The target is an IPExxxVDY family protein, with the sequence: MKKDIHIPKVTNVAIAIVNEKEDWFAYLINNNNFSLENTLISSKGYGVIDSKPKKTTFFSHYLGTIDSMSYRKVELLNKDVFGLTNEFLLTFYVRDVIHDKKYIFLPESIISENSTKLPLMKRKGIMIK

The starting antibody Fv, numbered sequentially along its heavy (H:) and light (L:) chains, is: VH: EVQLVESGGGLIQPGGSLRLSCAASGFTFSLAVMSWVRQAPGKGLEWVSVIFPNGFTDYADSVKGRFTISRDNSKNTLYLQMSSLRAEDTAVYYCARPRRSALAYWGQGTMVTVSS VL: DIQMTQSPFTLSASVGDRVTITCRASQSIYKNLNWYQQKPGKAPKLLIYAASKLESGVPSRFSGSESGTDFTLTISSLQPEDFATYYCQQSASLPFTFGQGTKVEIK

All structures and binding effects described here are model predictions, and experiments might show something different.

The first variant, H:S101V, is predicted to lose affinity. In the starting design, which serves as the initial template, H:Ser101 of CDR-H3 hydrogen-bonds to target Glu37, Thr65 and the backbone of Asn38. Valine has no hydroxyl and only rests against Glu37. Nearby, H:Arg97 gains a salt bridge to target Asp96, and H:Arg100 gains one to Glu37 along with a backbone hydrogen bond to Asn38. These apparently do not make up for a nonpolar group at a polar site, and the template is unchanged.

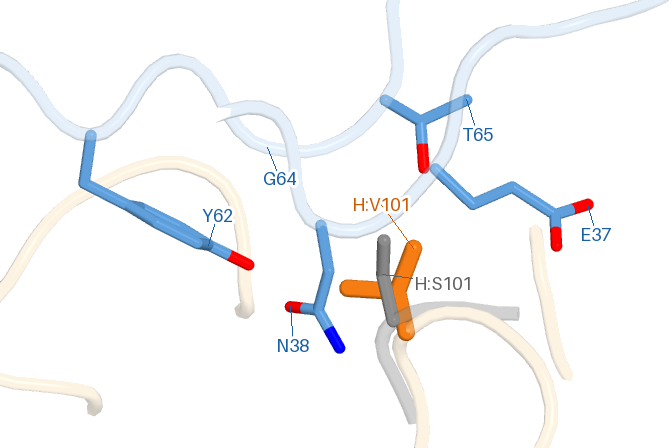
H:S101V near target Glu37, Asn38 and Thr65, with the old side chain in gray, the new one in orange and target residues in blue. Throughout, dashed lines are the polar contacts of just the one model drawn; some don't hold up in repeat predictions, and the text doesn't count them.

Consider H:S101R, which is computed to worsen binding greatly. The variant cannot be placed reliably on the target, so its contacts are unknown. Although arginine could in principle pair with target Glu37, it may be too large for the space that serine occupies. The template keeps serine.

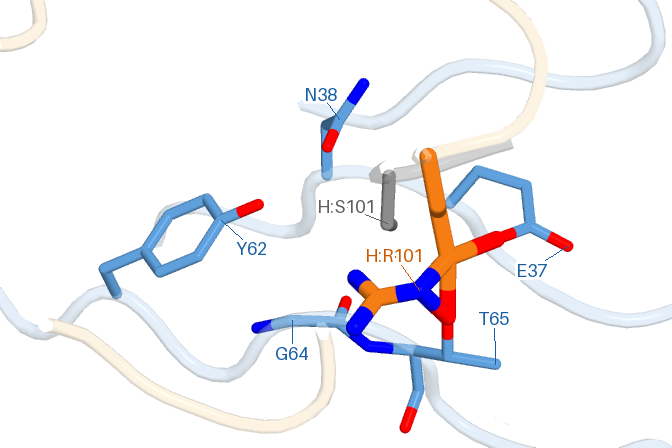
H:S101R with target Glu37, Asn38, Tyr62 and Thr65.

H:S101N + L:A92G appears binding-neutral in the model. H:Asn101 keeps a hydrogen bond to target Thr65, trades those to Glu37 and Asn38 for one to Tyr62, and lies against Asn38 and Gly64. In CDR-L3, both L:Ala92 and L:Gly92 only graze target Tyr62, Leu63 and Gly64. The result suggests an even exchange of polar contacts, and neither mutation is carried forward.

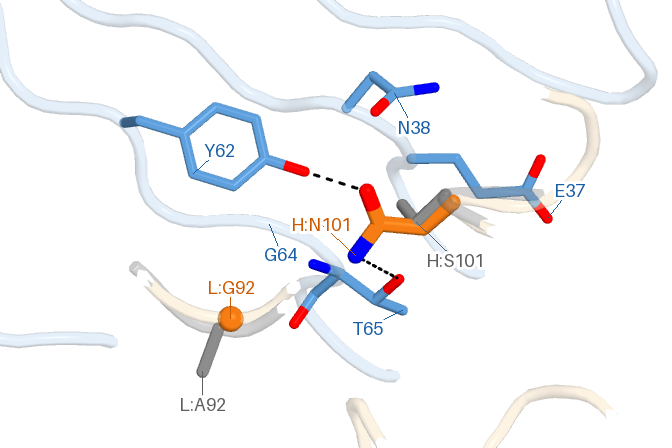
H:S101N + L:A92G with target Asn38, Tyr62, Gly64 and Thr65.

The H:V33D + H:P53Q variant shows much poorer predicted binding. In the template, H:Val33 of CDR-H1 sits against target Tyr93 and H:Pro53 of CDR-H2 against target Ile98. No dependable complex emerges for the variant. Burying a carboxylate and an amide at these hydrophobic contacts would probably cost hydration with little return, though the two effects cannot be separated. Both mutations are dropped.

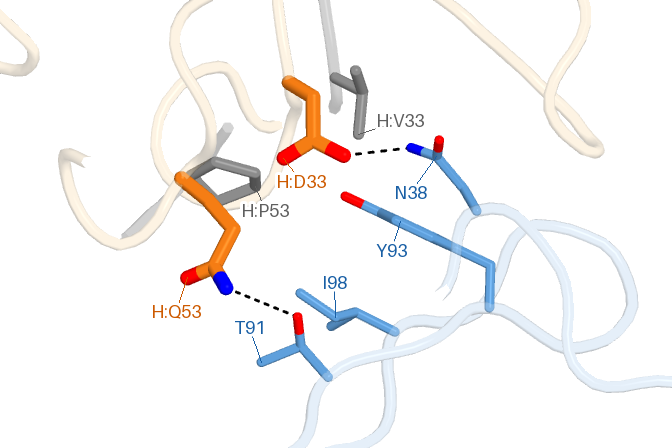
H:V33D + H:P53Q with target Asn38, Thr91, Tyr93 and Ile98.

Once H:S101R + L:N32T is introduced, the Fv is expected to bind far more loosely. Besides replacing the hydrogen-bonding serine, this pair alters L:Asn32 of CDR-L1, which bonds to the backbone of target Thr65. The resulting binding mode is uncertain. H:S101R already causes a large predicted loss alone, so little can be learned about the threonine, and the template stands.

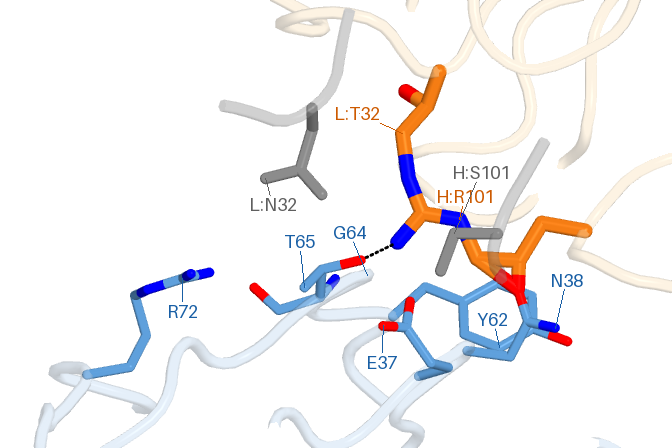
H:S101R + L:N32T with target Glu37, Asn38, Thr65 and Arg72.

For L:L94Y + L:F96R, the predicted outcome is a large loss of affinity. L:Leu94 and L:Phe96 of CDR-L3 both press against the ring of target Tyr62, whereas the variant has no well-defined position on the target. A bulkier residue at one site and a charge at the other plausibly disrupt this nonpolar cradle. The pair is discarded.

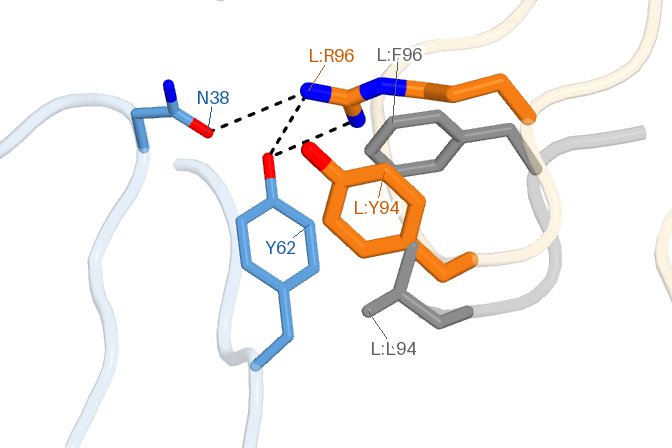
L:L94Y + L:F96R with target Asn38 and Tyr62.

The model's reading of H:S101Q + L:Y30K is a gain in affinity. H:Gln101 retains the hydrogen bond to the backbone of target Asn38, bonds to Tyr62 in place of Glu37 and Thr65, and fits against Glu37, Asn38 and Gly64. In CDR-L1, the contact of L:Tyr30 with target Arg72 gives way to a salt bridge from L:Lys30 to target Asp67. The lysine also lies near the like charge of Arg72, and L:Asn32 loses its bond to the Thr65 backbone. The longer amide and the new ion pair may outweigh these costs, but neither mutation can be credited alone. This variant becomes the template.

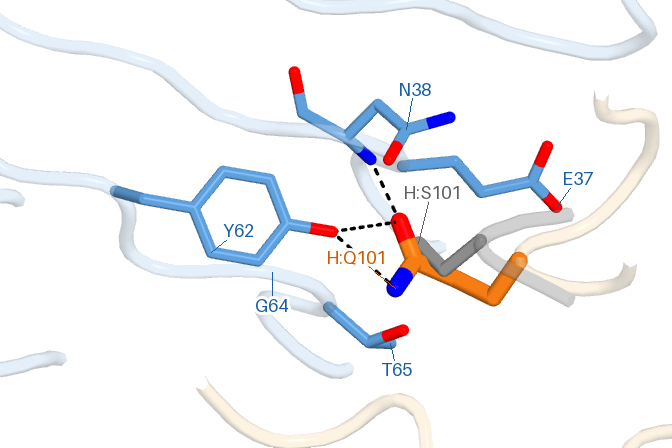
H:S101Q with target Glu37, Asn38, Tyr62 and Gly64.

Consider next H:R100G, which is modelled to improve binding. H:Arg100 of CDR-H3 leans on target Glu37, and the mutation removes both this contact and the one between H:Gln101 and Glu37. In exchange, the backbone of H:Gly100 hydrogen-bonds to target Asn38. Glycine allows backbone angles that other residues disfavor, which may let the loop settle against the target. The mutation joins the template.

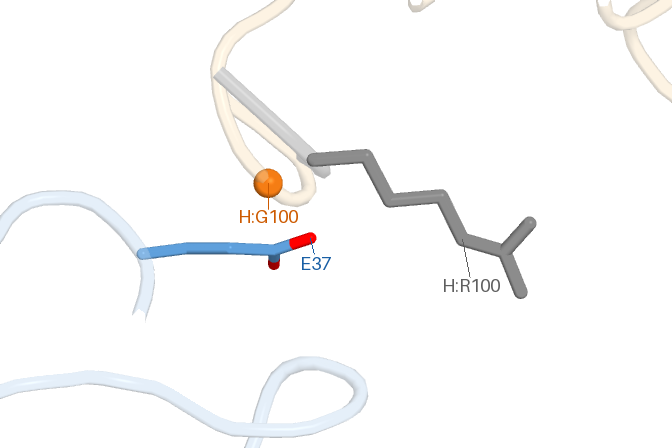
H:R100G with target Glu37.

Taken alone, L:A92G seems neutral for predicted binding. Alanine and glycine each make only marginal contact with target Tyr62 and Gly64, so the methyl group probably contributes little. The template retains alanine.

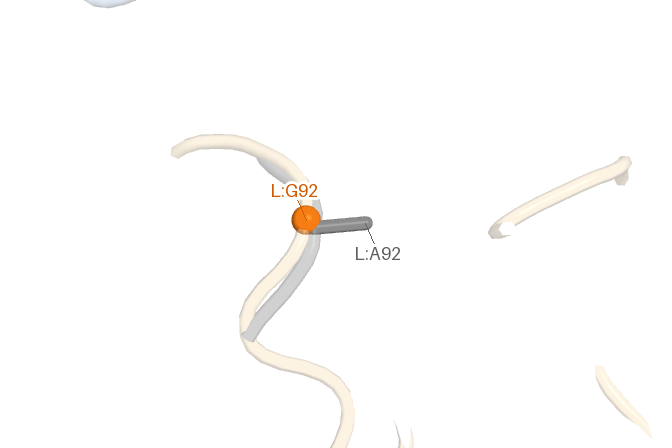
L:A92G, with no target residue close enough to be drawn.

The H:N54D + L:S91M variant shows far poorer computed binding. Before and after mutation, position H:54 of CDR-H2 only skims target Leu40, Ser42 and Leu89. L:Ser91 of CDR-L3 brushes target Tyr62, and methionine adds an equally faint contact with Asn38. These contacts do not explain the size of the loss, although the added charge or bulk could be responsible. Neither mutation is kept.

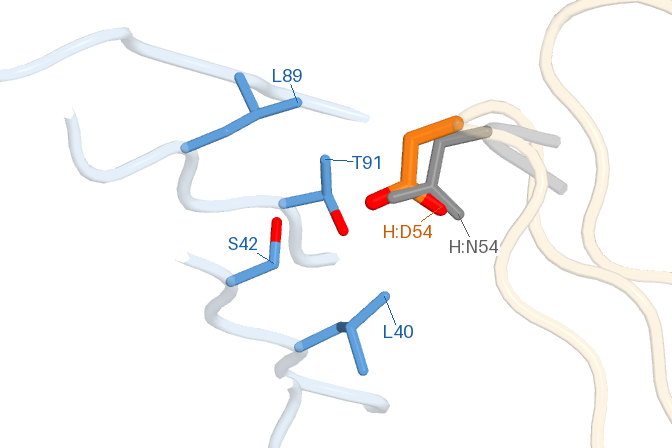
H:N54D with target Leu40, Ser42, Leu89 and Thr91.

With L:L94V in place, the Fv is predicted to bind much more loosely. Valine still meets target Tyr62, as leucine does, so no lost partner accounts for the result. Because it is shorter and branches closer to the backbone, valine may cover the ring less well, which would make shape as important as hydrophobicity here. Leucine stays in the template.

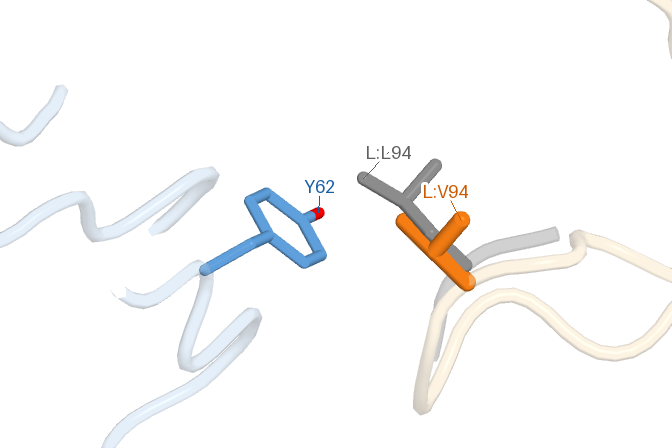
L:L94V with target Tyr62.

For H:F52L + L:L94V, the computed outcome is a steep loss of affinity. H:Phe52 of CDR-H2 spans target Asn38, Leu40 and Tyr62 in the template, while the variant yields no trustworthy arrangement. Leucine may be unable to replace that broad aromatic face, but L:L94V alone suffices for a large predicted loss, so the cost of H:F52L is unresolved. The template is unchanged.

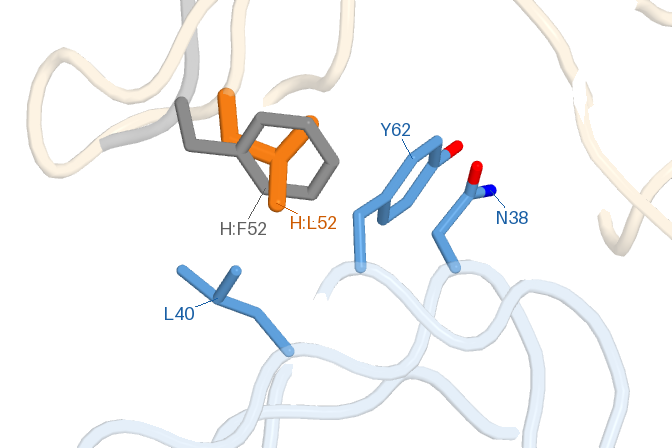
H:F52L with target Asn38, Leu40 and Tyr62.

The prediction for H:N54D by itself is a large loss in affinity. Although H:Asn54 makes only light contact with target Leu40, Ser42 and Leu89, the aspartate variant cannot be positioned with confidence. The two side chains are similar in size, which points to a penalty for placing negative charge beside the leucines. This mutation could account for the earlier result with L:S91M, whose own effect remains unknown. Asparagine is retained.

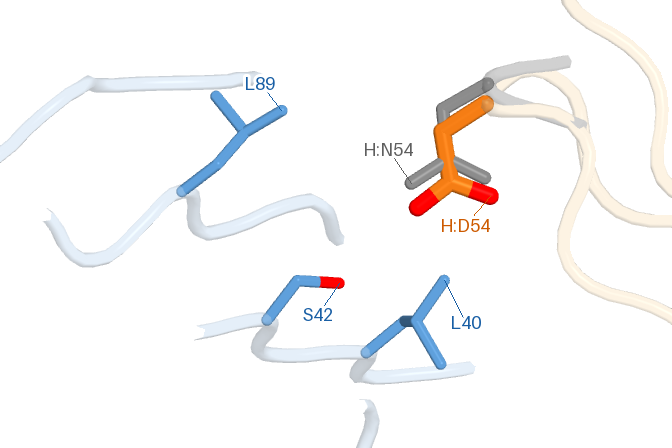
H:N54D laid onto the earlier design's pose, with target Leu40, Ser42 and Leu89.

Consider L:N32D, which is expected to improve binding. In the current template L:Asn32 hydrogen-bonds to target Thr65, and aspartate does the same, so the contacts leave the gain unexplained. A carboxylate may accept a stronger hydrogen bond, or ease the concentration of positive charge around L:Lys30 and target Arg72. The mutation is carried forward.

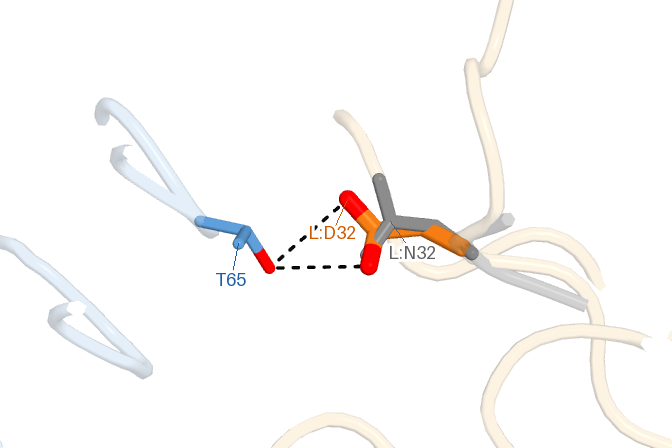
L:N32D with target Thr65.

The best design overall carries H:R100G + H:S101Q + L:Y30K + L:N32D. It is predicted to bind far better than the starting Fv, and its interface is modelled with confidence. Its sequence is: VH: EVQLVESGGGLIQPGGSLRLSCAASGFTFSLAVMSWVRQAPGKGLEWVSVIFPNGFTDYADSVKGRFTISRDNSKNTLYLQMSSLRAEDTAVYYCARPRGQALAYWGQGTMVTVSS VL: DIQMTQSPFTLSASVGDRVTITCRASQSIKKDLNWYQQKPGKAPKLLIYAASKLESGVPSRFSGSESGTDFTLTISSLQPEDFATYYCQQSASLPFTFGQGTKVEIK

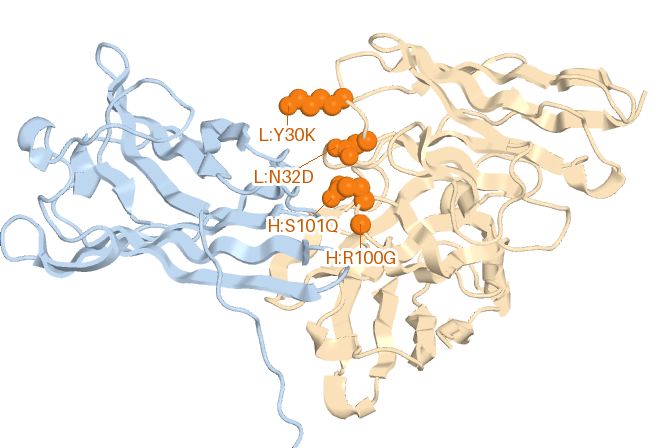
The whole final complex, with the target in pale blue, the binder in pale orange and the side chains that differ from the start as orange spheres.

Against this target, the predictions favor a binder that preserves two sets of nonpolar contacts. In one, H:Phe52, L:Leu94 and L:Phe96 gather around target Tyr62, while H:Phe52 and H:Phe56 cover Leu40. In the other, H:Leu31, H:Val33 and H:Pro53 meet the surface formed by target Ile5, Tyr93 and Ile98. Of these positions, only L:94 is tested alone, and it strongly prefers leucine to valine. The roles of H:Leu31 and H:Phe56 rest on the modelled structure only.

The predicted gains come from the polar part of the interface. The model favors glycine at H:100, bonding through its backbone to target Asn38, and aspartate at L:32, bonding to target Thr65. It also favors, as a pair, the neutral amide of glutamine at H:101 for target Asn38 and Tyr62 and a lysine at L:30 for target Asp67. H:Arg97 and H:Arg99 complete the interface at target Asp96. The changes to avoid are valine or arginine at H:101, a negative charge at H:54 despite its slight contact, and combinations that bring charged or polar side chains into either nonpolar patch.